Substitutions in an antibody Fv directed against a DUF4326 protein

The target is a DUF4326 domain-containing protein from Streptomyces. Its site spans helices, loops and a short stretch of strand, where acidic side chains lie among aromatic and aliphatic ones.

Target sequence: MTTEPRRIQRRRTPGWTLANATANPNGAVIVSRPSRFGNPFTIADAIEAEMGEPRSACAANYAEWLRVGTEGGWYEETYRIGRQVFDRRRILADLHTLRGKDLACTCPLPEPGQPDHCHAAVLLELARKEPTP

Starting antibody Fv: VH: QVQLQQSGPELVRPGVSVKISCKGSGHTSTSKPSHWVRQSHVKSLEWIGVINSDDGKTNYNQRFKGKATMTVDKSSSTAYLELARLTSEDSAIYYCSRGHIQIPHALEYWGQGTTLTVSS VL: DIMLTQSPLSLPVSLGDQASISCRSSQGPLHSDGYIYREWYLQKPGQSPKLLIYKLSNRFSGVPDRFSGSGSGTDFILKISRVEAEDLGVYYCFQALGNQATFGGGTKLEIK

Residues are numbered sequentially along each chain. All structures and binding effects described here come from computation, not experiment.

The first mutant, heavy-chain I103T in CDR-H3, is predicted to bind more weakly than the starting design, which remains the running best. Both side chains rest against target M51, but the smaller, polar threonine is probably a poorer partner for methionine.

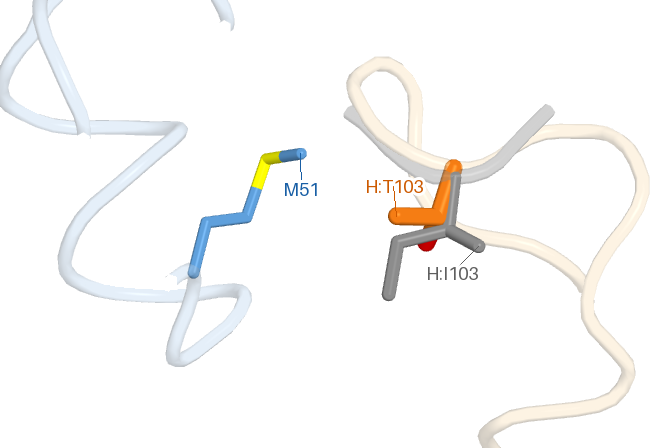
Heavy-chain I103T beside target M51, with the old side chain gray, the new one orange and the target's residues blue. In every panel, a dashed line is a polar contact in that particular model; some don't hold up in repeat predictions, and the text doesn't count them.

With heavy-chain V50F+N52F+H100D+I103F, predicted binding is far weaker. Originally, V50 lies against target G73, N52 grazes the same loop, H100 meets target D45 and A49, and I103 meets target M51. The mutant cannot be placed reliably, so crowding by three new rings and repulsion between aspartates are only possible explanations.

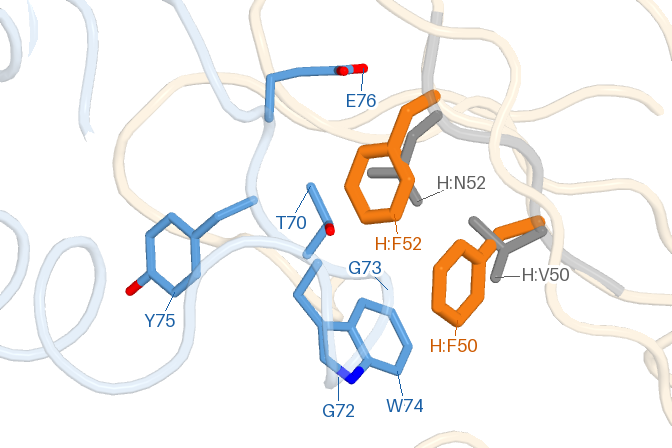
Heavy-chain V50F+N52F, laid onto the earlier pose, near target T70 and G72 to E76.

Light-chain Y35H+Y37F, in CDR-L1, weakens predicted binding. Y35 lies against target E64 and R67, whereas histidine only brushes R67. Y37 hydrogen-bonds to target E64, while phenylalanine, lacking the hydroxyl, holds no steady contact. Either loss could be responsible.

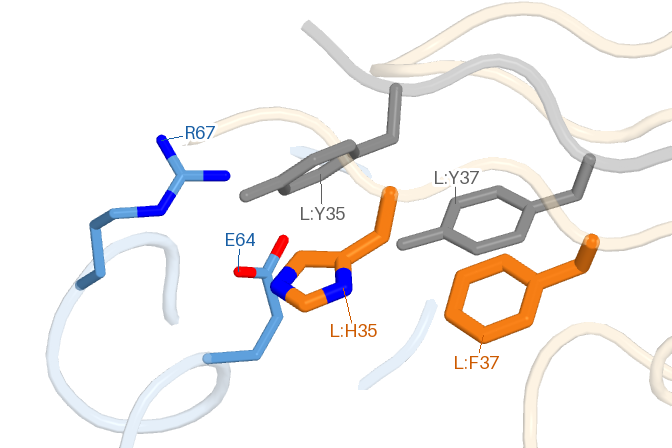
Light-chain Y35H+Y37F with target E64 and R67.

Heavy-chain T30L + light-chain A96Y is predicted to bind far more weakly. T30, in CDR-H1, scarcely reaches target R80, while A96, in CDR-L3, sits against target W74. A rigid ring may not fit beside that tryptophan, but no dependable pose emerges to support this.

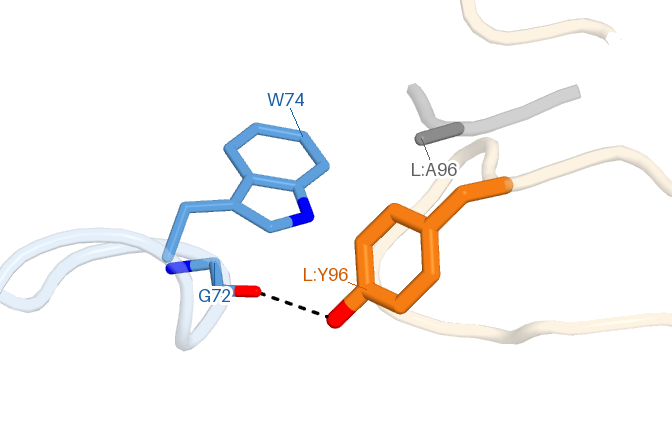
Light-chain A96Y near target G72 and W74.

Heavy-chain Q102M is predicted to bind more tightly and becomes the running best. The CDR-H3 glutamine touches target D45 and A46 and hydrogen-bonds to N61 and the T42 backbone. Methionine gives up the side-chain bonds, keeps its backbone bond to target N61, and nestles among F41, D45, A46, M51, A57 and C58. This largely nonpolar pocket seems better served by flexible hydrophobic packing than by an amide.

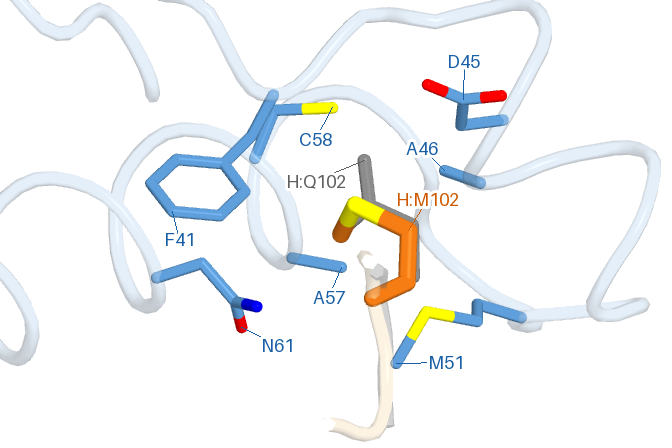
Heavy-chain Q102M among target F41, D45, A46, M51, A57, C58 and N61.

Heavy-chain H35I+N52S+N59H+P104M leaves predicted binding about the same and is not kept. Isoleucine preserves the contact with target W74, and serine trades a bond to the target Y75 backbone for one to E76. H59 gains bonds to the backbone of target T70 and E71, and M104 adds target F41 to W74 and Y75. Contacts lost by heavy-chain H100 and I101 may offset these gains.

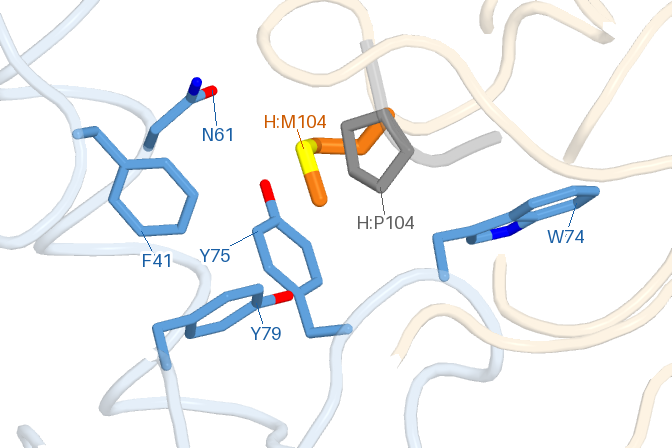
Heavy-chain P104M with target F41, N61, W74 and Y75.

For heavy-chain N52R + light-chain Y35K, predicted binding is essentially unchanged, and the running best stands. Arginine bonds to target T70 in place of the Y75 backbone, while lysine exchanges the tyrosine's packing against target V68 for a salt bridge to E64. The new polar contacts may only repay the lost ones and the cost of shedding water.

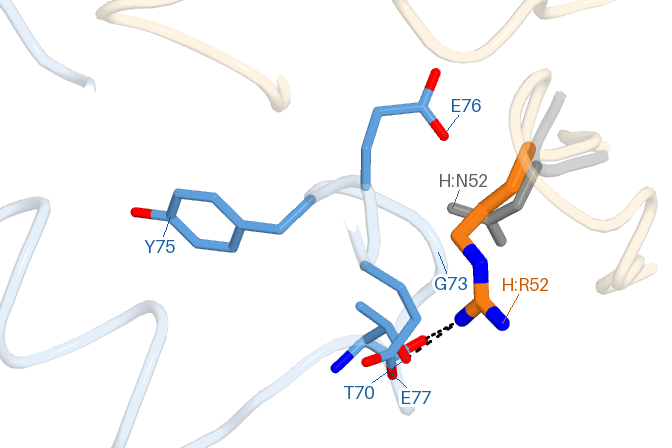
Heavy-chain N52R near target T70, Y75 and E76.

Heavy-chain S53T + light-chain S61R gives stronger predicted binding, and both substitutions are carried forward. In CDR-H2, threonine loses the serine's hydrogen bonds to target E76. In CDR-L2, where serine contacts only target E50, arginine lies along A49 and E50 and bonds to the E48 backbone. A long cation plausibly suits this acidic patch, although its contribution is not isolated.

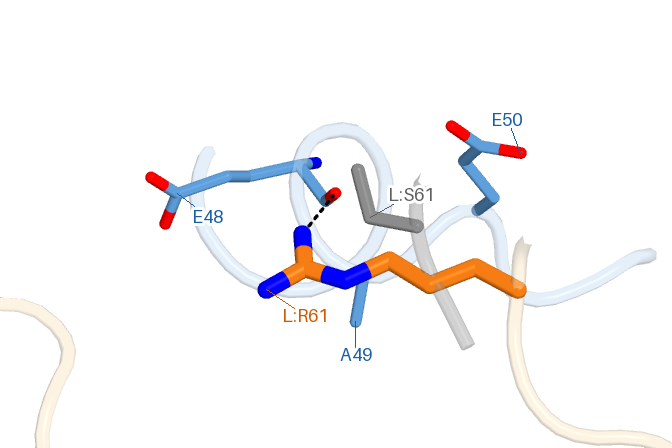
Light-chain S61R with target E48, A49 and E50.

Heavy-chain N52F+I101K+I103L + light-chain A96Q is predicted to bind more tightly, and all four enter the running best. F52 packs against target T70 and W74, where asparagine only skims the loop. K101 retains the isoleucine's contacts with target D45 and Y79, adding F41, a bond to the P40 backbone and a salt bridge to D45. Lysine's hydrocarbon stem and charged tip appear to match this aromatic and acidic surface. L103 stays marginal at target M51, and Q96 maintains contact with target W74. The gain belongs to the combination, which also shows that F52 can be accommodated.

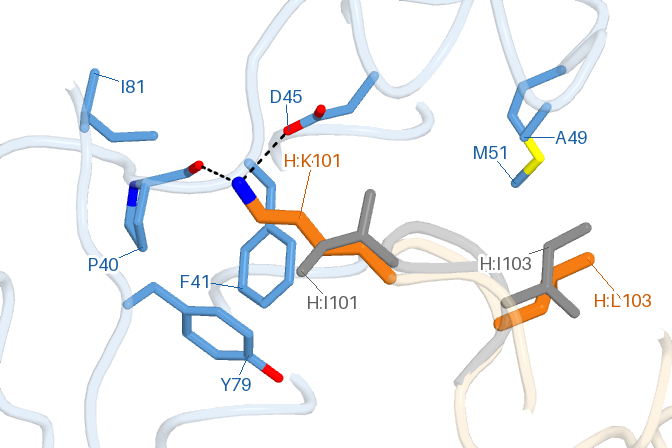
Heavy-chain I101K+I103L with target P40, F41, D45, M51 and Y79.

Heavy-chain H27Y + light-chain H31V makes little difference to predicted binding and is set aside. Tyrosine loses the CDR-H1 histidine's hydrogen bond and packing with target E48, suggesting that these are dispensable. Light-chain position 31 has no stable target contact with either side chain.

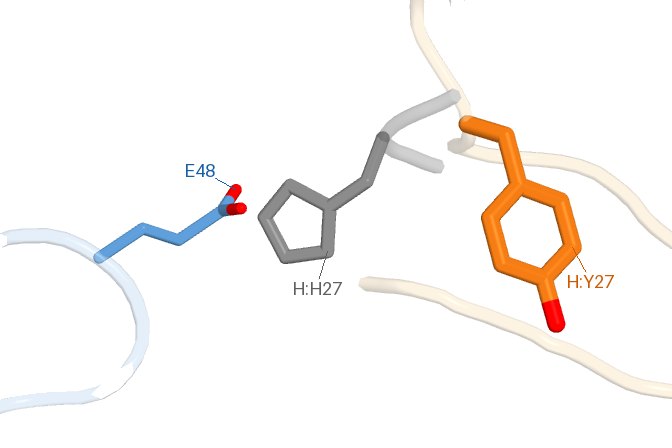
Heavy-chain H27Y near target E48.

Heavy-chain F52N+L103M is predicted to bind more weakly. Restoring asparagine removes the ring's packing against target T70 and W74, while M103 sits closer to target M51 than leucine does. Losing the ring is the likelier cause, though the two substitutions are not separated.

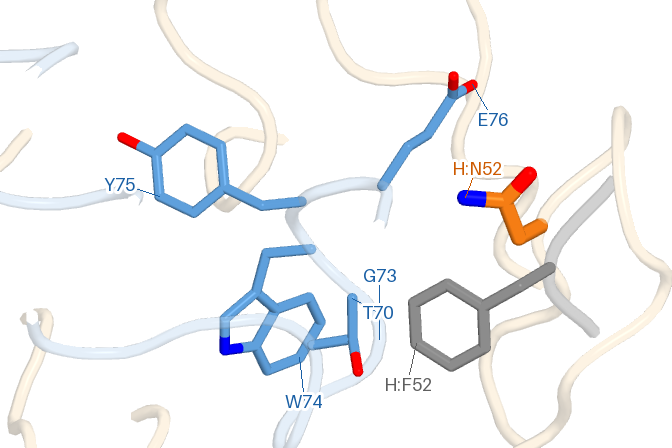
Heavy-chain F52N beside target T70 and G73 to E76.

With light-chain R61K+Q96K, predicted binding is about level, so the running best is retained. K61 still touches target E50 but replaces the arginine's salt bridge there with a bond to the E48 backbone. K96 stays against target W74 and adds bonds to the E71 and G72 backbone. Both positions seem to tolerate another long, flexible side chain.

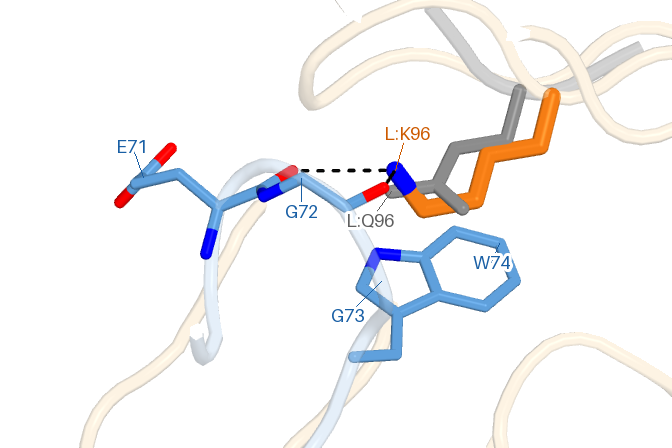
Light-chain Q96K with target E71 to W74.

For heavy-chain S31K+K57L+K101T + light-chain R61E, predicted binding is far weaker. The pose shifts, and although K31 now meets target E76, the other three substitutions remove salt bridges to target E71, D45 and E50, respectively. L57 and T101 disengage, and E61 lies beside a like charge. Poorer charge complementarity is the probable explanation.

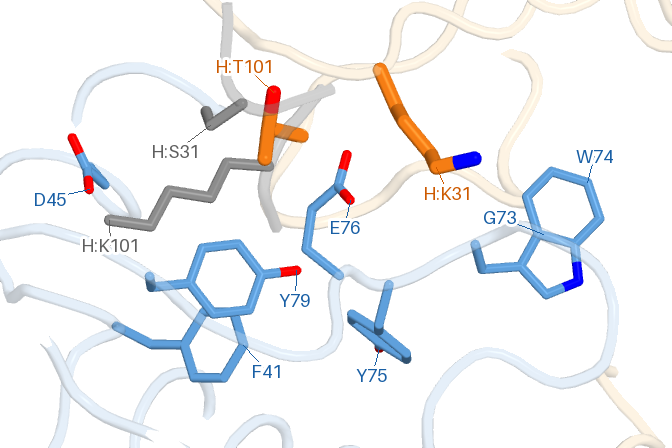
Heavy-chain S31K+K101T with target F41, D45, E76 and Y79.

Heavy-chain D54G + light-chain A101R results in weaker predicted binding. Glycine relieves a close approach of like charges at target E76 but forfeits the aspartate's bonds to the E77 and T78 backbone, and may loosen CDR-H2. In CDR-L3, arginine contacts target G72 instead of W74. Heavy-chain W47 also loses target W74, and heavy-chain K57 loses its salt bridge.

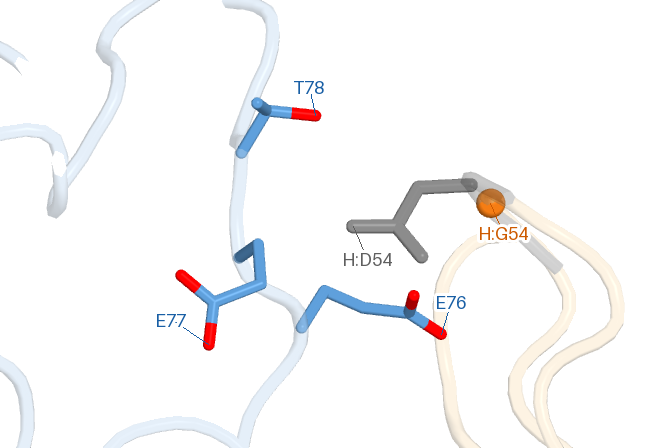
Heavy-chain D54G beside target E76, E77 and T78.

Heavy-chain S31M+P33S+D54R+L103E is predicted to bind far more weakly. In a shifted pose, R54 forms a salt bridge with target E76, but the bonds to the E77 and T78 backbone disappear. Heavy-chain positions 31 and 33 lose touch with target E76, and E103 brings a charge against nonpolar target M51. One new charge pair apparently cannot compensate.

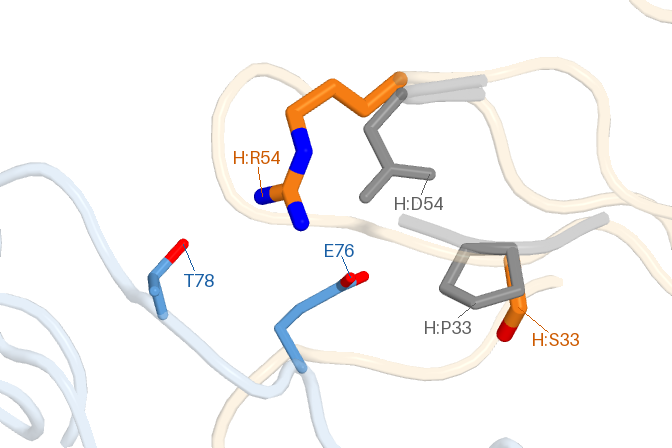
Heavy-chain P33S+D54R near target E76 and T78, with the old binder laid onto the new pose.

The best design overall carries heavy-chain N52F+S53T+I101K+Q102M+I103L and light-chain S61R+A96Q. Its predicted binding is far stronger than that of the starting Fv, and its interface is modelled with confidence.

Final sequence: VH: QVQLQQSGPELVRPGVSVKISCKGSGHTSTSKPSHWVRQSHVKSLEWIGVIFTDDGKTNYNQRFKGKATMTVDKSSSTAYLELARLTSEDSAIYYCSRGHKMLPHALEYWGQGTTLTVSS VL: DIMLTQSPLSLPVSLGDQASISCRSSQGPLHSDGYIYREWYLQKPGQSPKLLIYKLSNRFRGVPDRFSGSGSGTDFILKISRVEAEDLGVYYCFQQLGNQATFGGGTKLEIK

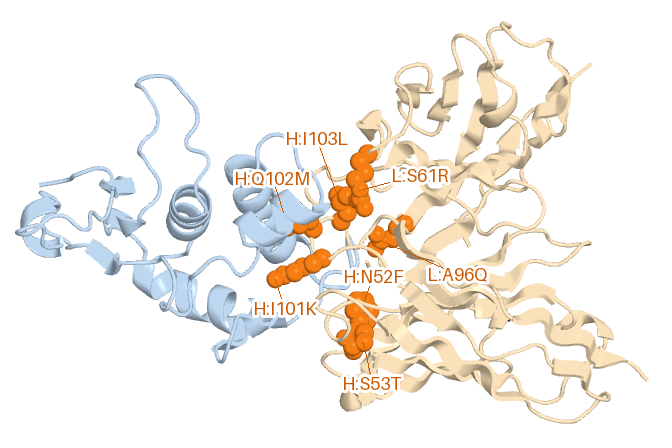
The final complex, with the target pale blue, the binder pale orange and side chains that differ from the start as orange spheres.

Against this target, the predictions favor a flexible hydrophobic side chain at heavy-chain 102, where methionine gives the only gain traced to a single substitution. They also favor enclosing target W74, here with heavy-chain H35, W47, F52 and P104 and light-chain F94, Q96 and A101. Around these contacts, they favor cations at heavy-chain 57 and 101 and light-chain 61, facing target E71, D45 and E50, together with hydrogen bonds from heavy-chain D54 and light-chain Y37.

Mostly on the evidence of combined substitutions, the predictions argue against removing those cations or bonds, placing polar residues at heavy-chain 103, or introducing rings at heavy-chain 50 or light-chain 96. Although the site is acidic, added positive charge appears most useful where it preserves the packing and backbone bonds already present.